Interviewer: Which surface of the target, the protein-export protein SecB from Psittacicella, does this 80-residue minibinder cover?

The target sequence: MIMSEQQTTVELNIHRVYTKDLSFDFNEKNLPVNASAEENAKATEVGFAVDVQVQDLQQDDLVDINVFLNLVIGPRENPVVKFEIVQGAIYVCRGLPDDVKPQALYFDAASTVWSYITSKLDKLLLRSGMPPLYLGTQNFRAIFQETLAQRQAQAQAQQQA

The starting binder: GYVDEEEILAELYRLAEERGVEVEPGGISVDDVSDSPDDPNYRYELAIVLPQGDYPRRVFVESDDPEVVRRRALEKLEEQ

Computed backbone of the complex, before any changes:
């Protein structure tokens, strides 16, 4: 069976990029002095968490995507760097079927926003005399599936009230 | 909206004095990376250098909303 492609033009384009909230806090005092390679590696160990929120703006096919990064370099109790960011982008999202739209937003758009985050992080690290981290791509499919599981758990909890 | 850099700097220096937070001259600076509110890259960046002996703490805050920048800056001053 051959299906017709008579439908609207598919569009997933950035309308605007904006930084909603950014805090970079560098405590050089917490870097070790005259330390071995092992001590330096431990003091510069990186931990981070990523999250995504998507909101339909209910006008002009606009969707707001926010990607969250919370990152720490060094021990949690005495970090060398504490970095928090909410990077936003407003997308024009047209012509995508309802079953494809969440995947495109979480996989393509979130990955694009992520590269803005990693660029800002590495720039701030360099301005502070630290080497860039070059964080790699993130598994936004896994993040999306985790978000769905949380919504299902919350919905079940509310039904037992 | 467009932010008056001198006004926010004066407010932050005044708050630091009220809280007993020592800030060196030039230790709070503003980088307005936009020429005007009509600039599509409009954003507001604030840098704060806080004394901690020989190794000062460096804080950068950024937002396209100047009230978010002001709030974050105040939080960091109070953590000192």
């Amino acid at each position: 069976m051959i299906m017709s492609e008579q439908q609207t033009t598919v569009e997933l384009n950035i309308h605007r990029v904006y930084t909603k909230d950014l805090s970079f806090d560098f405590n050089e005092k917490n870097l070790p002095v005259n330390a071995s390679a092992e001590e330096n590696a431990k003091a510069t160990e990186v931990g981070f968490a990523v999250d995504v929120q998507v909101q339909d703006l209910q006008q002009d096919d606009l969707v707001d995507i926010n990607v969250f990064l919370n990152l720490v370099i060094g021990p949690r109790e005495n970090p060398v760097v504490k970095f928090e960011i909410v990077q936003g982008a407003i997308y024009v999202c047209r012509g995508l079927p309802d079953d494809v739209k969440p995947q495109a937003l979480y996989f393509d758009a979130a990955s694009t926003v992520w590269s803005y985050i990693t660029s800002k992080l590495d720039k701030l690290l360099l301005r502070s005399g630290m080497p860039p981290l070059y964080l790699g791509t993130q598994n936004f499919r896994a993040i999306f599936q985790e978000t769905l599981a949380q919504r299902q758990a919350q919905a079940q909890a509310q039904q037992q009230a | 909206g467009y932010v008056d850099e001198e006004e926010i700097l004066a407010e932050l220096y005044r708050l630091a004095e009220e809280r007993g937070v020592e800030v060196e001259p030039g230790g709070i600076s503003v980088d307005d990376v936009s020429d005007s509110p009509d600039d599509p890259n409009y954003r507001y960046e604030l840098a704060i250098v806080l004394p901690q002996g020989d190794y000062p703490r460096r804080v950068f805050v950024e937002s396209d909303d100047p009230e978010v920048v002001r709030r974050r800056a105040l939080e960091k001053l109070e953590e000192q």

Designer: It covers an exposed strand, roughly target R16 to N27, along with E28 and K29 just beyond it and a helix bearing K120, L124 and R127. The binder's third strand pairs with the target strand, backbone to backbone, while its second helix faces target D21, D25 and E84. All the structures and binding effects here are computed predictions, not experimental measurements. Each round mutates the parent, the best binder so far.

Interviewer: What happens with R72K?

Designer: R72, on the binder's second helix, forms salt bridges with target D21 and E84 and rests against S23. The mutant is a poorer predicted binder. Lysine keeps only the D21 bridge, probably because its amine cannot span the acids as arginine's broad guanidinium does.

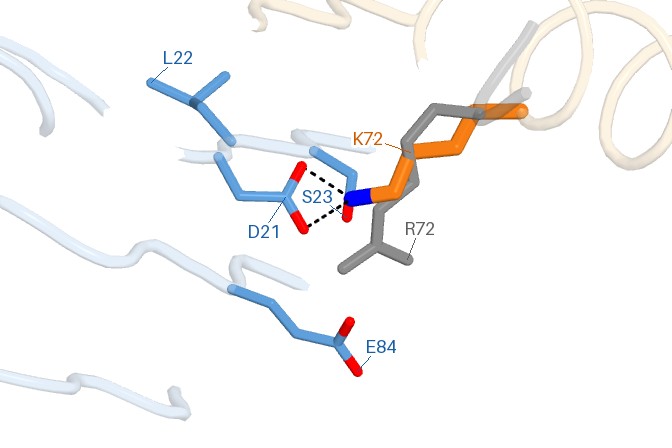
R72K near target D21, S23 and E84, with the old side chain gray, the new one orange and target residues blue. Only one of the repeated predictions is pictured each time, with dashes for its possible hydrogen bonds; the text follows the consensus of the predictions, so the two can differ.

Interviewer: And E45Y/V59F/V68E/R72F?

Designer: Besides the R72 contacts, the parent has E45 paired with target R127, V59 against target D25 and V68 against target D21. This is a far poorer predicted binder, and its placement on the target is too uncertain to describe. Lost salt bridges and a new acid near D21 could both contribute.

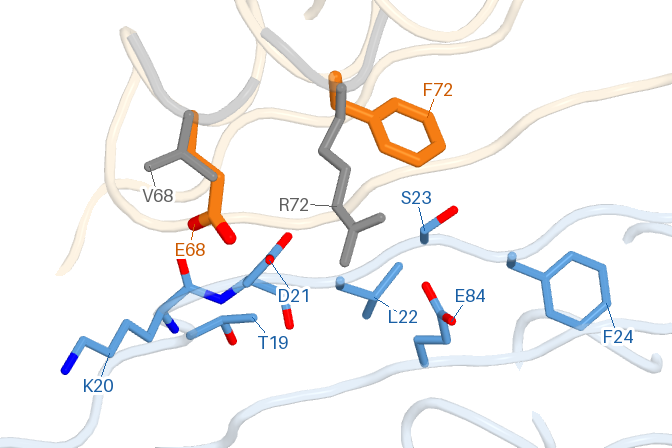
R72F and V68E, laid onto the parent's pose, near target D21, S23 and E84.

Interviewer: What about D64N?

Designer: Loop residue D64 bridges to target R16, touches Y18 and makes a backbone hydrogen bond with T19. Asparagine gives a better predicted binder, which becomes the parent. The Y18 and T19 contacts stay and the salt bridge goes, so the contacts do not explain the gain.

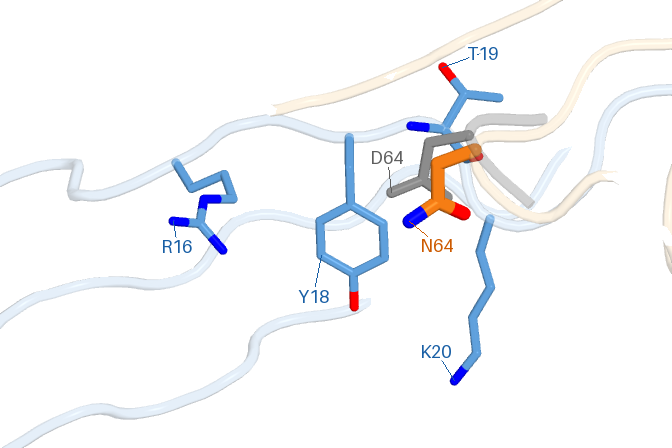
D64N beside target R16, Y18 and T19.

Interviewer: How does D35P/L50P/Y55H/E79Q fare?

Designer: D35 has no stable partner, L50 leans on target K29, Y55 leans on target E28, and E79 sits near the like-charged target D25. The result is a poorer predicted binder. Neither proline holds a contact, and H55 and Q79 only graze the target. Looser loop packing may outweigh any relief from repulsion.

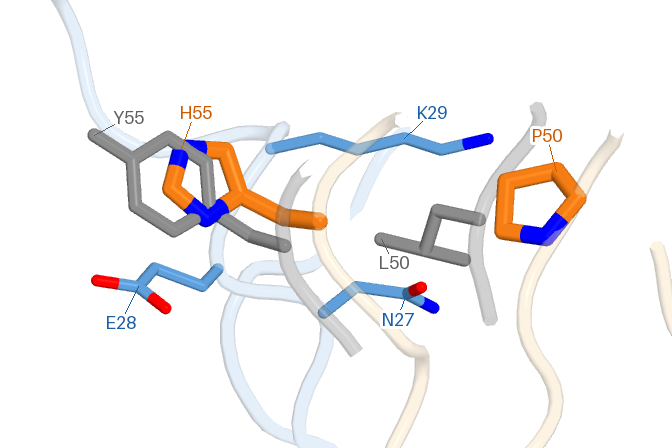
Y55H and L50P near target N27, E28 and K29.

Interviewer: And D39V/N41I/L50F/R72P?

Designer: D39 bridges to target R16, N41 brushes target T19 and K120, and L50 and R72 sit as before. It is a poorer predicted binder. I41 and binder D35 pick up target R16, but V39, F50 and P72 make no lasting contact. Proline may also distort the helix, though no single mutation can be blamed.

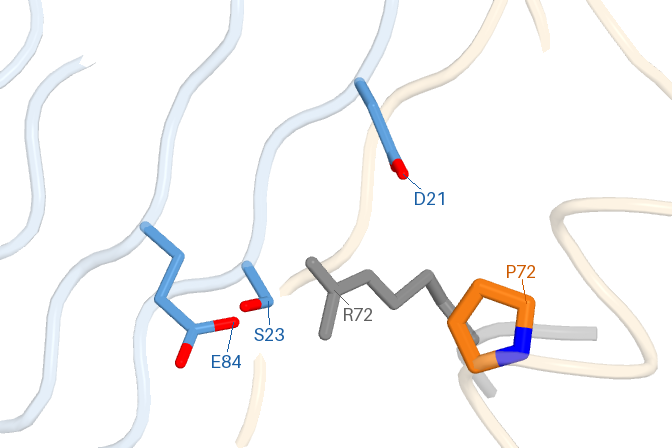
R72P opposite target D21, S23 and E84.

Interviewer: What does E45Q do?

Designer: E45, on the second strand, forms a salt bridge with target R127. The swap makes a poorer predicted binder. Glutamine still hydrogen-bonds to R127, which suggests that the charge itself matters.

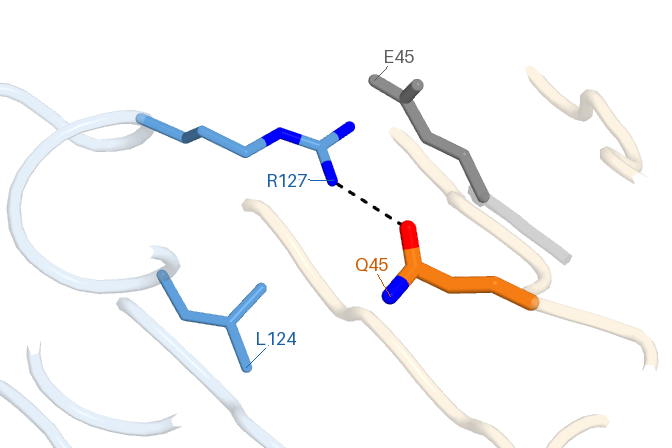
E45Q near target L124 and R127, with the parent laid onto the new pose.

Interviewer: What about R72V?

Designer: This replaces the arginine that meets target D21, E84 and S23, and the design is a far poorer predicted binder. Valine only skims S23, and although binder S63 gains a hydrogen bond to D21, binder N64 and V68 lose their contacts. The acidic patch seems to need both reach and positive charge.

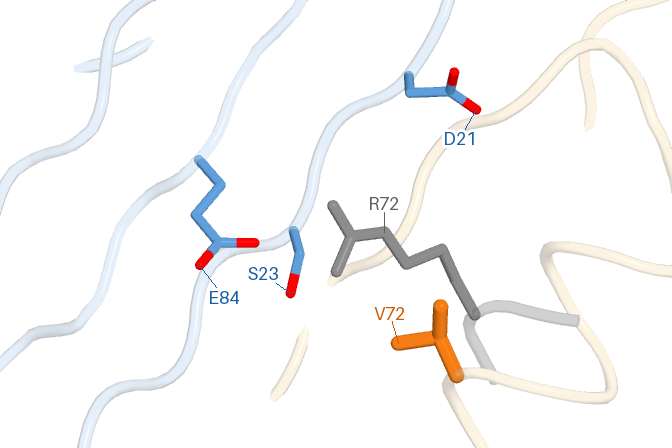
R72V facing target D21, S23 and E84.

Interviewer: How does the round with D39N/N41T/R43H/P56V go?

Designer: D39 pairs with target R16, N41 is marginal, R43 lies near the like-charged target K120 and R127, and P56 grazes target F26 and E28. Together the mutations yield a better predicted binder, the new parent. V56 packs against target E28 and bonds to its backbone, plausibly because valine has the backbone NH that proline lacks. N39 rests on target R16 and bonds to the V17 backbone, while the backbone of binder D38 bonds to R16. H43 just brushes R127, probably easing repulsion, and T41 has no regular partner. The credit cannot be divided here.

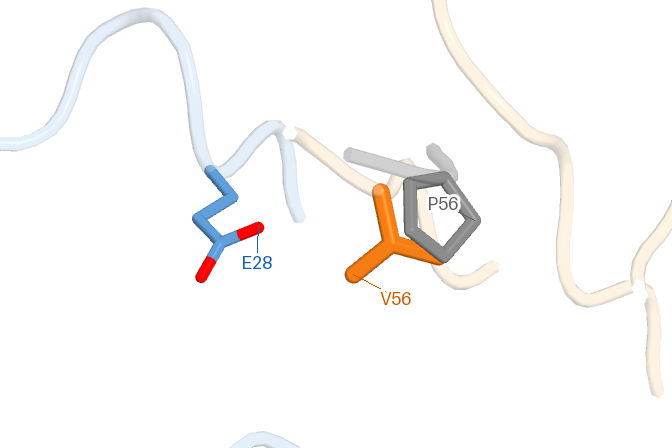
P56V beside target E28.

Interviewer: And E45Y/V56W/V59I/S63N?

Designer: E45 holds target R127, V56 holds target E28, V59 grazes target F24 and D25, and S63 bonds to the target K20 backbone. Out comes a far poorer predicted binder. I59 changes little and N63 adds a bond to target D21, but Y45 loses the salt bridge and W56 keeps its backbone bonds without the packing. Those losses may contribute.

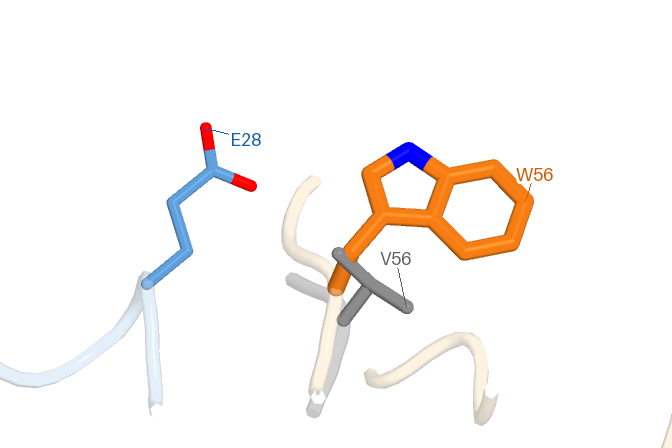
V56W next to target E28.

Interviewer: What happens with E62Y?

Designer: E62, on the third strand, touches and hydrogen-bonds to target T19 and L22, the latter backbone to backbone, and bridges to K120. Tyrosine makes this a much poorer predicted binder. It keeps L22 and bonds to target R127, but gives up T19 and K120, and binder D38 and N39 lose their hydrogen bonds. Lost charge and added bulk probably both count.

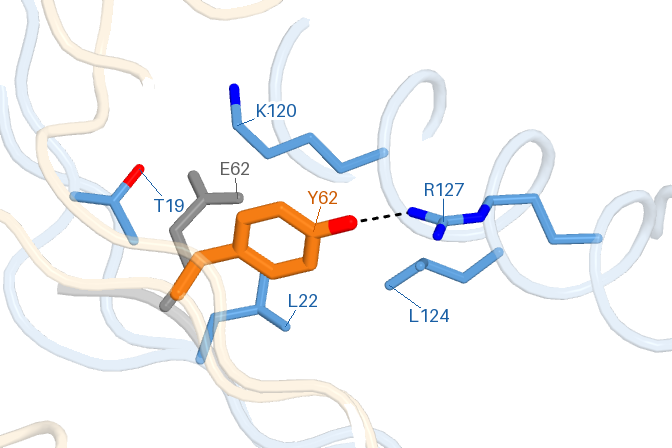
E62Y among target T19, L22, K120 and R127.

Interviewer: And S63D?

Designer: S63, next along that strand, hydrogen-bonds to the target K20 backbone. The variant is a far poorer predicted binder. Aspartate loses that bond and sits close to target D21, where the charges likely repel. Binder D38 and N39 also let go.

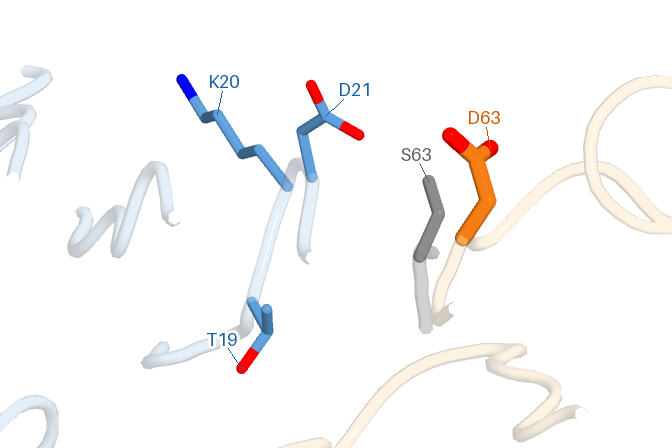
S63D near target T19, K20 and D21.

Interviewer: What does R58F do?

Designer: R58, also on the third strand, pairs with the target F26 backbone and lies against F26 and S128. With phenylalanine, it is a much poorer predicted binder. The ring settles among target F24, F26, L124 and R127 and the backbone bond survives, yet binder D38 and N39 disengage. The local contacts do not explain so large a drop.

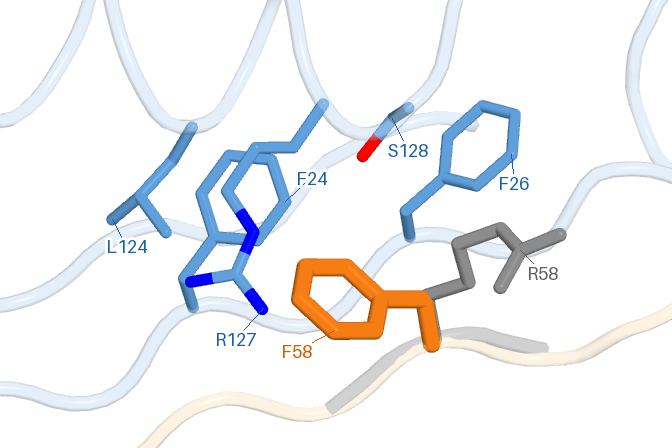
R58F among target F24, F26, L124, R127 and S128.

Interviewer: How about N39Y?

Designer: Loop residue N39 lies on target R16 and bonds to the V17 backbone. The change gives a poorer predicted binder. Tyrosine still touches R16, but the V17 bond goes, as does the bond from binder D38 to R16. A small amide seems to fit this backbone better.

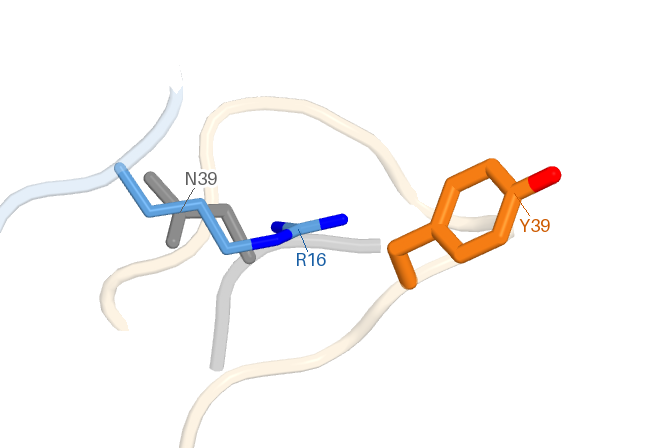
N39Y beside target R16, with the parent laid onto the new pose.

Interviewer: And E62I?

Designer: This replaces the glutamate that engages target T19, L22 and K120. It is a poorer predicted binder. Isoleucine preserves the packing and backbone pairing but loses the T19 hydrogen bond and K120 bridge. Keeping more of the fit may be why it costs less than tyrosine.

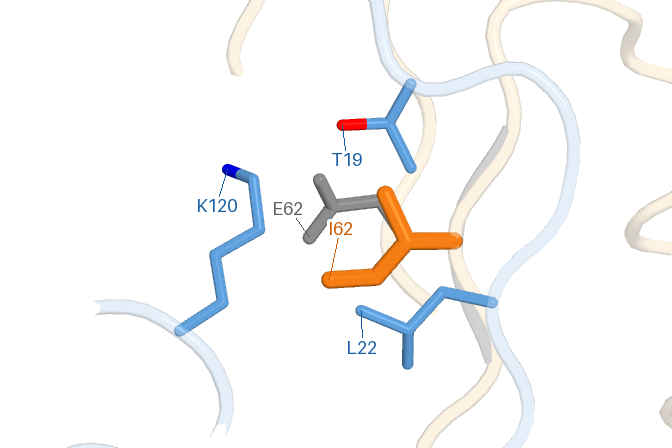
E62I near target T19, L22 and K120.

Interviewer: What about D54P?

Designer: D54 sits in a loop and hardly reaches target E28. The mutant is about as good a predicted binder as the parent, which stays. Proline is equally peripheral, and although binder V56 loses its packing against E28, the loop appears to tolerate it.

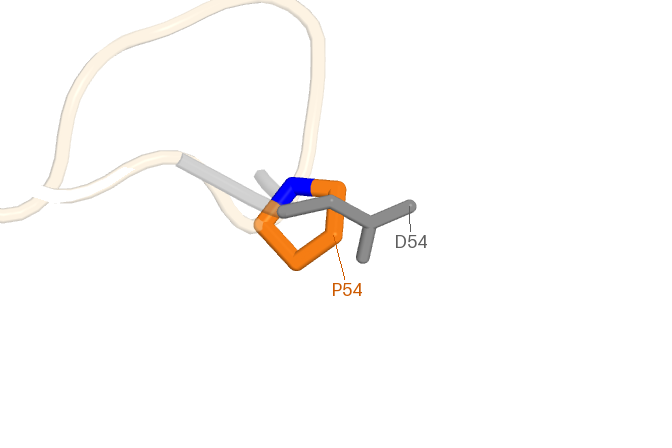
D54P, with no target residue close enough to be drawn.

Interviewer: How does L9E/V56R/N64D/E67D fare?

Designer: Helix residues L9 and E67 have no steady target partners, V56 holds target E28, and N64 meets target Y18 and T19. The combination is a far poorer predicted binder. R56 and D64 keep their backbone bonds but lose their packing, while E9 and D67 stay off the interface. N64D undoes an earlier gain, and L9E might disturb the fold.

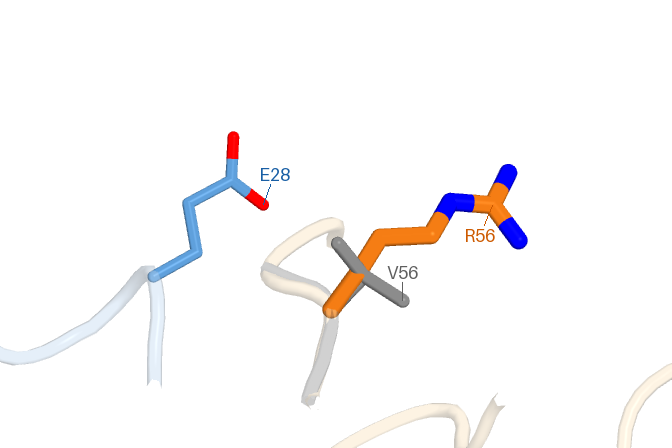
V56R beside target E28.

Interviewer: And T41N?

Designer: T41, in a loop, has no consistent target contact. Restoring asparagine makes a far poorer predicted binder. N41 grazes target R16, V17 and Y18 and binder H43 reaches target T19, but binder D38 and N39 lose their hold. Threonine may therefore help indirectly, by shaping the loop.

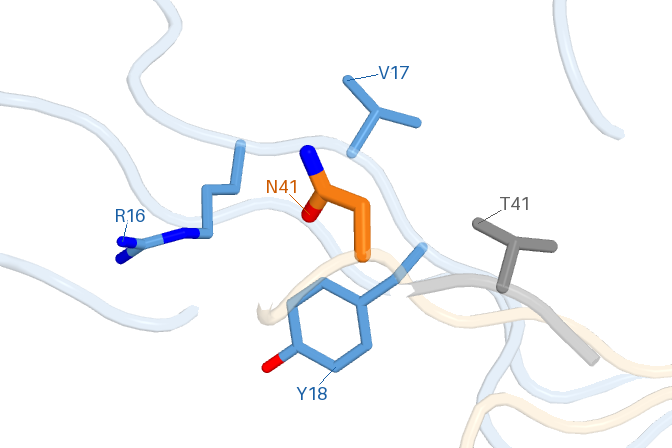
T41N near target R16, V17 and Y18, with the parent laid onto the new pose.

Interviewer: What does N64E do?

Designer: N64 touches target Y18 and bonds to the T19 backbone. Glutamate gives a comparable predicted binder, so the parent stays. It keeps those contacts and bridges to target R16, which also gains a bond from binder N39 and loses that from binder D38. These changes may cancel out.

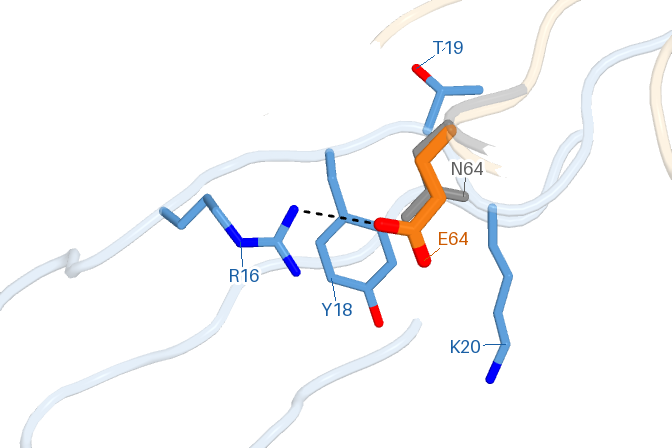
N64E beside target R16, Y18 and T19.

Interviewer: Which design is best overall?

Designer: The one carrying D39N/N41T/R43H/P56V/D64N. It is a far better predicted binder than the start, with a confidently modelled interface.

Its sequence: GYVDEEEILAELYRLAEERGVEVEPGGISVDDVSDSPDNPTYHYELAIVLPQGDYVRRVFVESNDPEVVRRRALEKLEEQ

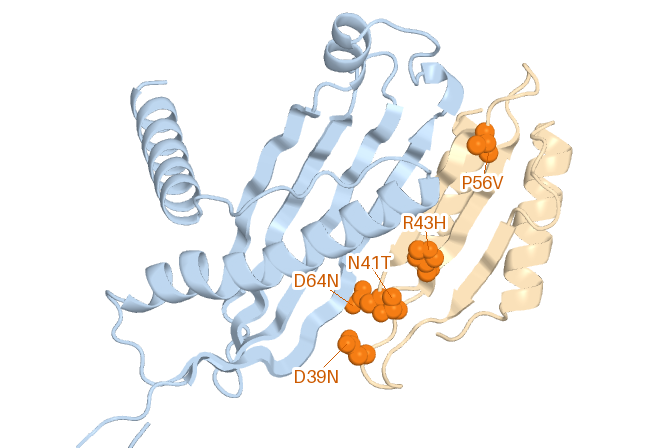
The whole final complex, with the target pale blue, the binder pale orange and side chains that differ from the start as orange spheres.

Interviewer: So what does this target want from a binder?

Designer: The predictions favor backbone pairing along the target from T19 to E28, supplied by binder positions 56 to 64. Within that stretch they favor valine at 56, arginine over phenylalanine at 58, serine at 63, and asparagine or glutamate over aspartate at 64. Binder F60 covers target F24, L124 and R127, though no round tests it.

Around the strand, they favor matched charges: binder R72 for target D21 and E84, binder E62 for target K120, and binder E45 for target R127. Near target R16 and V17, they favor a small amide at binder position 39, apparently supported by threonine at 41.

They disfavor shortening R72, neutralizing E45 or E62, placing an acid at 63 beside target D21, and trading polar side chains at 39, 58 or 62 for aromatic rings, even where the ring adds packing.